A lone histidine supplied the only aromatic side chain at the site studied here, on a DUF4326 domain-containing protein from Actinomycetes. Around it lay an alanine-rich helical surface and loops bearing arginines and prolines.

The target sequence was: MTPARRVQRRRRRGWRKPPGAIIVDRTSRYGNPFTVAAALATGAATTVAEAHQWCRDRYRQWLVGADPRDADVMVVGRTAFDRRWVRAHLHHLRGRTLCCSCPPRLACHADVLADLAERPPATTAGAGHASR

The starting minibinder, with 68 residues and three helices, was: QFSAAFLELAELFERLFAAGAGSEEDMRRIMRLFGVDPEELSDEELEDYYDYFEEDFEEFMEYARAAA

Co-folded model of the target and the binder:
């Protein structure tokens, strides 16, 4: 059986996280610092579905470094999210089911994490290690 | 300053989670704001959305307080 790539975390009685799945909501360091509440409050999105799309797309841009003005660390409430840590730990997500609270019909940053985790590493110190 | 969608969600969340006075109509309104027709959801799916909204409630209220 091939497990689903993304699974919604549920609060209903009897629900359990699939074995080996990784939590990636904001209780995790893989969490998305770009929140639906902020997207709606600032008018970046006008519907919740649009807000989820905005948050997913903004997370991708932040994580890959598309905008040089973005900071490495984003703070939401009392929690800090560091894209450098996420980049260094993407390999742990390879082949794993990712759990967040987003309903399946809504866009989620978990899809960004899954996509990036399956990509081969870019040019790195590995090029210097290739002869080893 | 706040979008109409945000203000409406904040009011609905307050009724459902802080005041405990939310109704089935309030839940249906939230579903429509999410872009989902509640008549297309099973009872189980409705419960899943309720759990999801409860997790987001604290963030919505934090934004409202910070802007006040």
């Amino acid at each position: 059986m091939t497990p689903a790539r993304r699974v919604q975390r549920r609060r209903r009685r009897g629900w359990r996280k699939p074995p080996g799945a990784i939590i990636v909501d904001r209780t995790s360091r893989y969490g998305n610092p770009f929140t639906v509440a902020a997207a709606l409050a600032t008018g970046a999105a006008t519907t919740v579905a649009e807000a989820h799309q905005w948050c997913r797309d903004r997370y991708r841009q932040w994580l890959v470094g598309a905008d040089p003005r973005d900071a490495d660390v984003m703070v939401v409430g009392r929690t800090a999210f560091d894209r450098r840590w996420v980049r260094a730990h993407l390999h742990h997500l390879r082949g794993r089911t990712l759990c967040c609270s987003c309903p399946p019909r809504l866009a989620c940053h978990a899809d960004v994490l899954a996509d990036l985790a399956e990509r081969p590493p870019a040019t790195t110190a590995g090029a210097g290690h290739a002869s080893r | 300053q706040f979008s109409a969608a945000f203000l409406e969600l904040a009011e609905l969340f307050e009724r459902l989670f802080a005041a405990g006075a939310g109704s089935e109509e309030d839940m249906r309104r939230i579903m429509r704001l999410f872009g989902v027709d509640p008549e297309e959801l099973s009872d189980e799916e409705l419960e899943d959305y309720y759990d999801y909204f409860e997790e987001d409630f604290e963030e919505f209220m934090e934004y409202a307080r910070a802007a006040a």

All complexes were modeled, and the binding outcomes drawn from them are predictions rather than measurements.

At the outset, binder Y52 hydrogen-bonded to that histidine, H52, and lay against target S101, C102 and P103. Binder F6, F60 and Y63 covered the target helix around A37 and L40, while acidic residues along binder helix 3 paired with target R10, R11, R12, R26 and R105. Each step mutated the current lead and was compared with it.

The first step, F60→L + E62→D in helix 3, left predicted binding essentially unchanged. Leucine still touched target A37 but no longer reached L40, and aspartate lost the glutamate's marginal contact with target G77. The starting design remained the current lead.

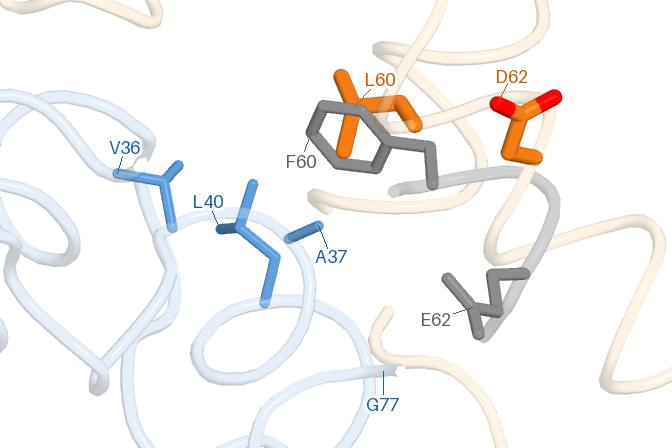
F60→L + E62→D near target V36, A37, L40 and G77, with old side chains in gray, new ones in orange and target residues in blue. Each close-up shows one of several predicted models, with close polar atoms joined by dashes; a bond that most other predictions lack is treated as absent in the text.

D48→Q, also in helix 3, gave a far better predicted binder and was carried forward. The aspartate had formed salt bridges with target R10 and R12, whereas glutamine rested against target Q8 and hydrogen-bonded to it through its own backbone. Binder F34, L41 and Y49 also gained contacts with target H52, R105 and L106, respectively, suggesting that a better overall fit outweighed the lost charge pairs.

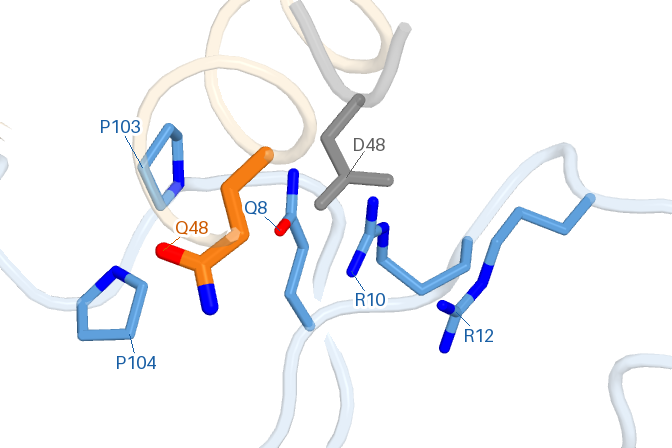
D48→Q with target Q8, R10, R12, P103 and P104.

One residue along, Y49→R was computed to be highly unfavorable. Tyrosine had lain against target P103 and L106, but arginine could not be placed reliably. A flat ring probably suited this nonpolar patch better than a flexible, positively charged chain.

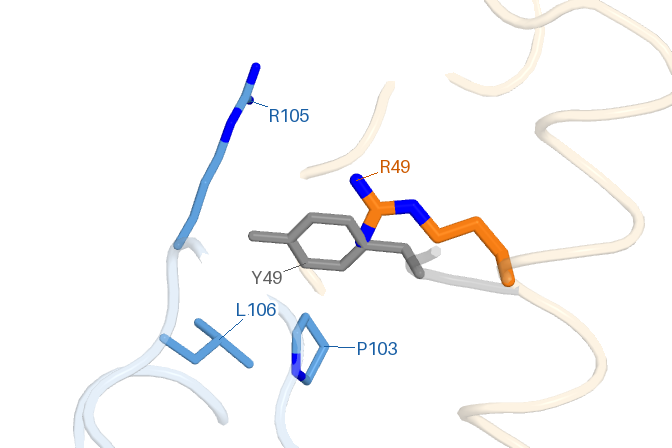
Y49→R beside target P103, R105 and L106.

With E58→F in helix 3, predicted binding was weaker. A salt bridge to target R11 disappeared, and phenylalanine found no lasting partner. The cost may have come from the lost pairing, from leaving a large hydrophobic ring exposed, or from both.

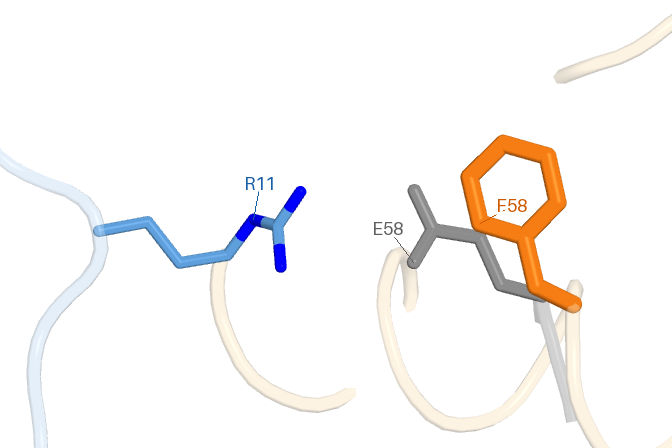
E58→F and target R11.

L41→K, in the loop before helix 3, was predicted to destabilize the complex greatly. Leucine had leaned on target R105, while the position of the lysine was uncertain. The hydrocarbon stem of an arginine can accept a nonpolar neighbor, but a second positive charge would plausibly be repelled.

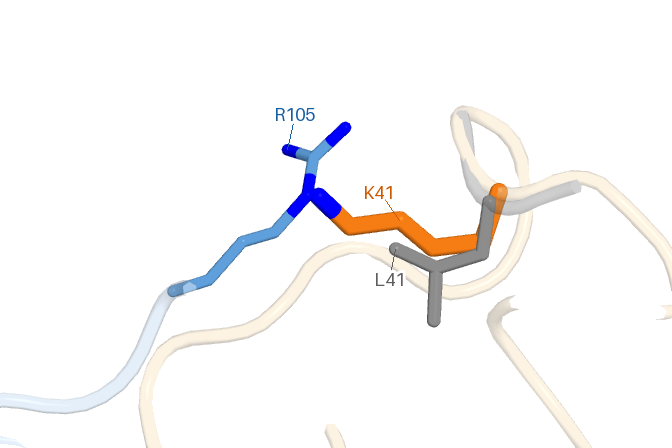
L41→K laid onto the earlier design's pose, beside target R105.

Predicted binding was improved by L33→N in helix 2, and this variant became the current lead. Leucine had touched target V48 and shared a backbone hydrogen bond with A49. Asparagine kept that bond, contacted target T47, and bonded to the V48 backbone through both its main chain and its side chain. Satisfying these exposed backbone groups probably helped, although binder E59 also gained hydrogen bonds to the backbone of target V36 and A37.

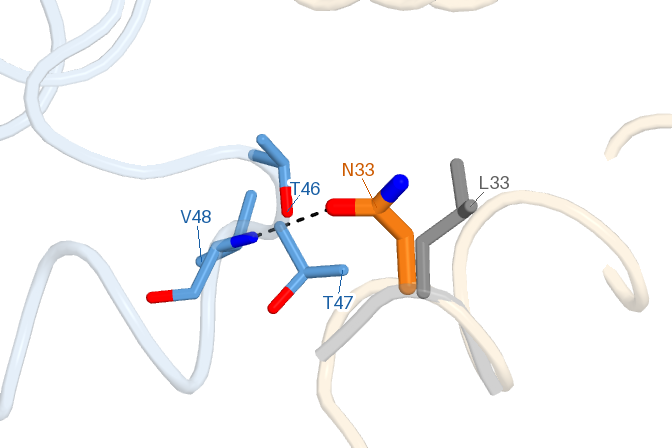
L33→N against target T46, T47 and V48.

The adjacent mutation F34→A was computed to be favorable and was retained. Phenylalanine had spanned target V48 and L106, and alanine kept only V48. However, binder L9 now reached target L40, and binder V36 and L41 met target R105. Removing the ring may have let the surrounding surfaces settle closer together.

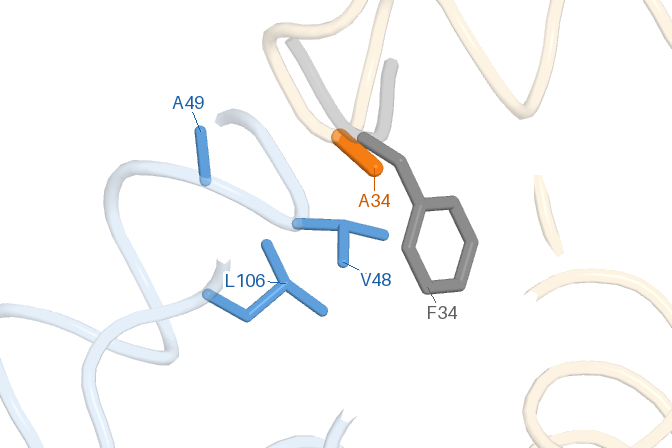
F34→A with target V48, A49 and L106.

L9→M + F60→L, in helices 1 and 3, produced a poorer predicted binder. Both original residues had touched target L40, and neither replacement did, with methionine keeping only target V48 and leucine only target A37. Thinner coverage of L40 was a likely cause, though this step could not separate the two mutations.

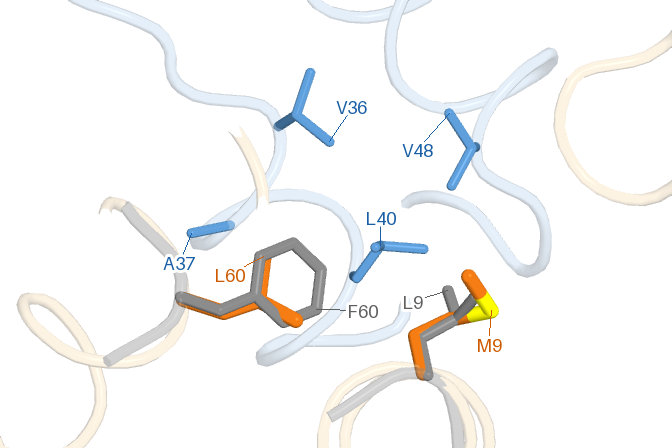
L9→M + F60→L around target V36, A37, L40 and V48.

After F13→L in helix 1, predicted binding was sharply reduced. Neither side chain had a persistent contact with the target, yet binder L9 lost its hold on target L40 and V48, and binder E55 came near the like-charged target D25. The phenylalanine may have supported the binder's own core and so positioned the interface indirectly.

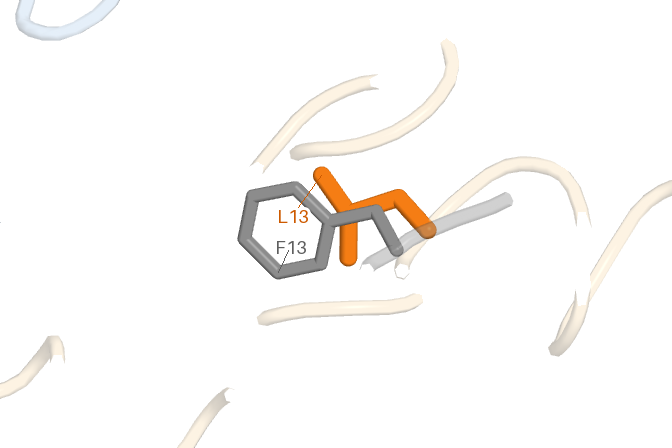
F13→L, with no target residue close enough to be drawn.

D56→L + M61→K, both in helix 3, made predicted binding much stronger, and the pair was carried forward. Aspartate had only grazed target V36 and V48, whereas leucine nestled against both. Position 61 made no stable target contact before or after. Replacing a carboxylate beside two valines with a hydrophobic group offered the readiest explanation, but neither mutation was tested alone.

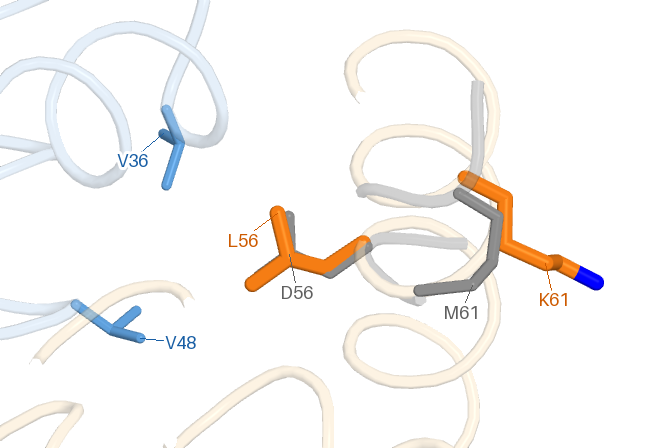
D56→L + M61→K with target V36 and V48.

E54→S, in the same helix, made no appreciable difference to predicted binding. The glutamate had by then only a glancing contact with target R11, so serine gave up little in losing it.

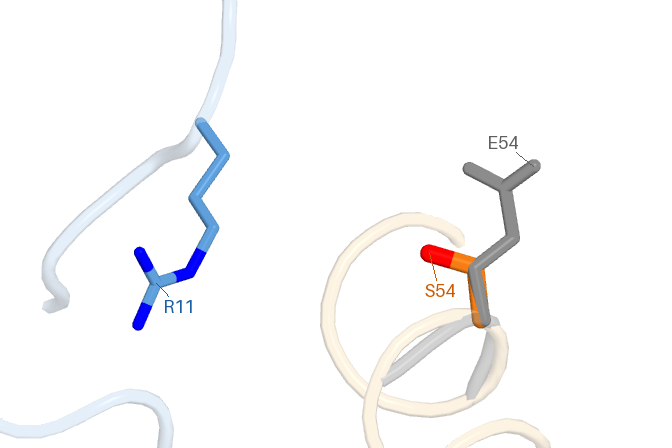
E54→S near target R11.

The charge reversal E55→K was computed to be about neutral. It replaced a salt bridge to target R11 with two positive charges in proximity. Binder E47 and D51 meanwhile shifted contacts from target R12 toward R10 and R11, a rearrangement that may have absorbed the cost. The current lead was kept.

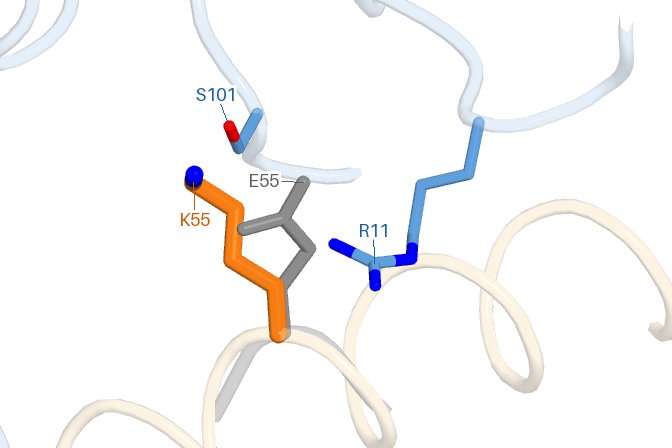
E55→K with target R11 and S101.

Made alone, L9→M left predicted binding about the same and was not adopted. Methionine again kept target V48 and lost L40. Together with the earlier steps involving F60→L, this suggested that L40 could spare its contact with binder position 9 or 60, but perhaps not both.

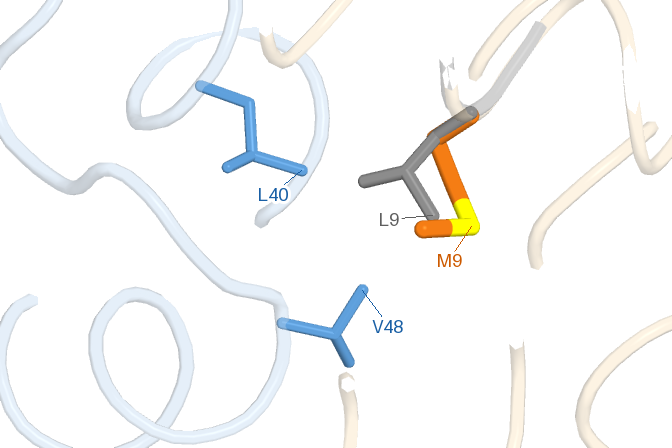
L9→M beside target L40 and V48.

N33→S gave neither a better nor a poorer predicted binder, so asparagine stayed. Serine traded contact with target T47 for V48 and preserved the hydrogen bonds to the V48 and A49 backbone. This supported the view that those bonds mattered more than the exact shape of the side chain.

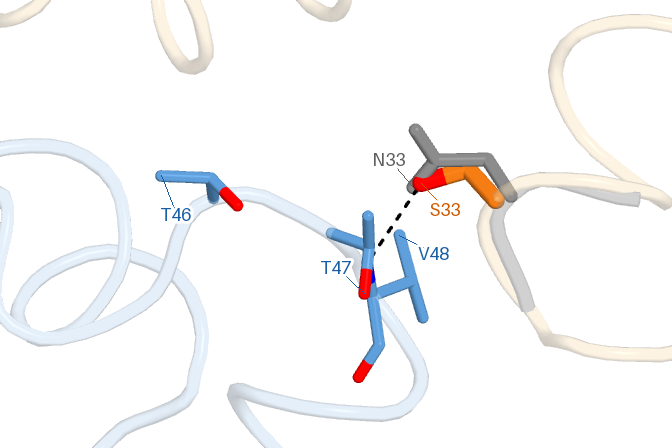
N33→S against target T46, T47 and V48.

In the binder loop after helix 2, V36→A had little effect on predicted binding and was set aside. Alanine lost the valine's contact with target R105, but binder Y49 gained one with that arginine, possibly compensating.

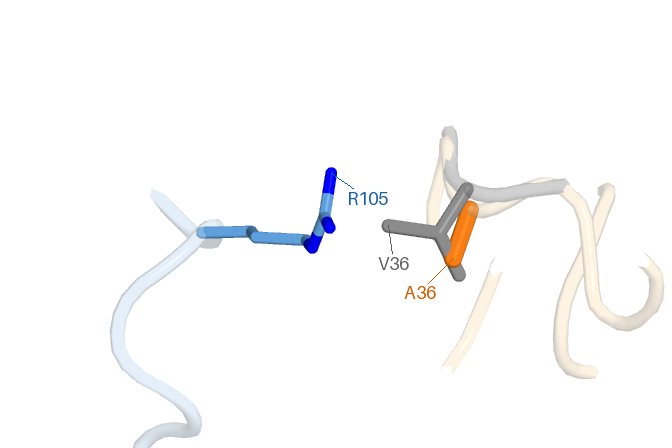
Binder V36→A beside target R105.

When L9→M + N33→S were combined, predicted binding was effectively unchanged, and the current lead stood. As in the single variants, methionine lost target L40 and serine maintained the bonds to target V48 and A49. Binder V36 and L41 both parted from target R105 without evident cost.

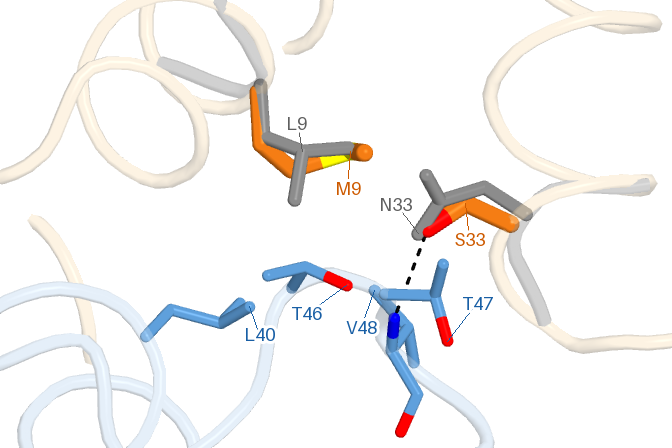
L9→M + N33→S with target L40, T46, T47 and V48.

E58→N was predicted neither to stabilize nor to destabilize the complex, and was not kept. By this stage the glutamate only brushed target R11, and asparagine had no consistent partner. The contrast with E58→F could reflect a preference for a polar residue here, or simply that no salt bridge remained to be lost.

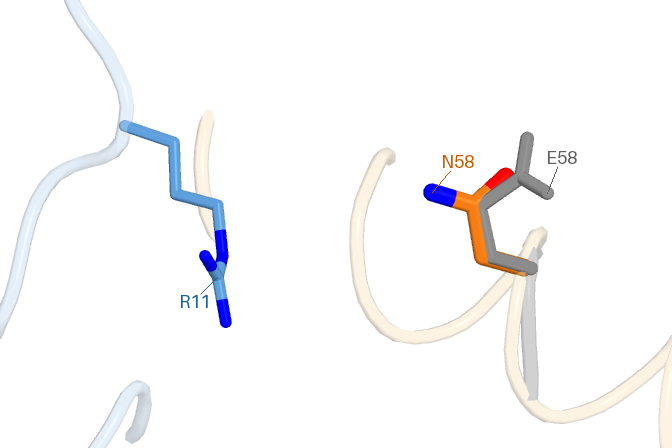
E58→N near target R11.

Y49→K in helix 3 reduced predicted binding. Lysine kept the tyrosine's contact with target P103 but not L106, and target R105 lost its salt bridge to binder E45 along with its contacts to binder V36 and L41. As with arginine at this position, exchanging the ring for a positive charge appeared ill suited to this target loop.

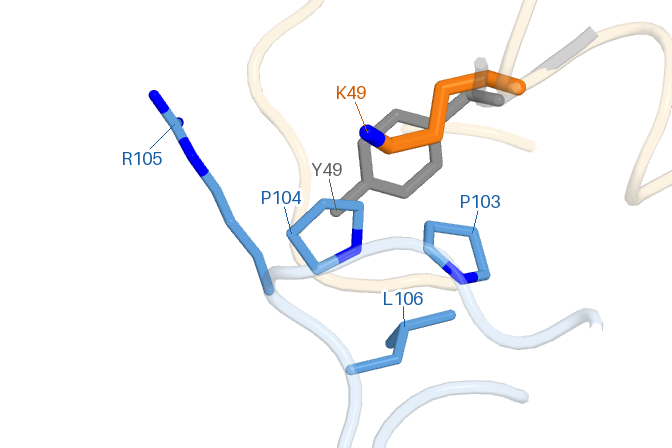
Y49→K with target P103, P104, R105 and L106.

The best design overall carried L33→N + F34→A + D48→Q + D56→L + M61→K. It was a far better predicted binder than the starting design, and its interface was modeled with confidence.

Its sequence was: QFSAAFLELAELFERLFAAGAGSEEDMRRIMRNAGVDPEELSDEELEQYYDYFEELFEEFKEYARAAA

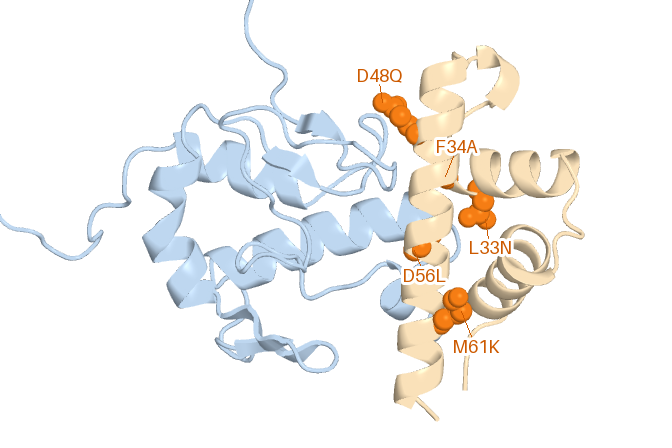
The whole final complex, with the target in pale blue, the binder in pale orange and the side chains that differ from the start as orange spheres.

Taken together, the predictions favored hydrophobic coverage of target V36, A37, L40 and V48, provided by binder F6, L9, L56, F60 and Y63 and apparently supported by F13. Beside the backbone of target V48 and A49, they favored a small hydrogen-bonding residue at binder position 33, either asparagine or serine, followed by alanine at 34. Near target Q8, neutral glutamine was preferred to aspartate at binder position 48. The target loop from P103 to L106 was best matched by binder Y49 and L41, while binder Y52 and E59, never varied, engaged target H52 and R26, respectively. Binder positions 36, 54 and 55 tolerated the substitutions tried. The changes to avoid, according to the predictions, were positive charge at binder position 41 or 49, a bulky hydrophobic residue at 58, loss of the ring at 13, and withdrawal of both positions 9 and 60 from target L40.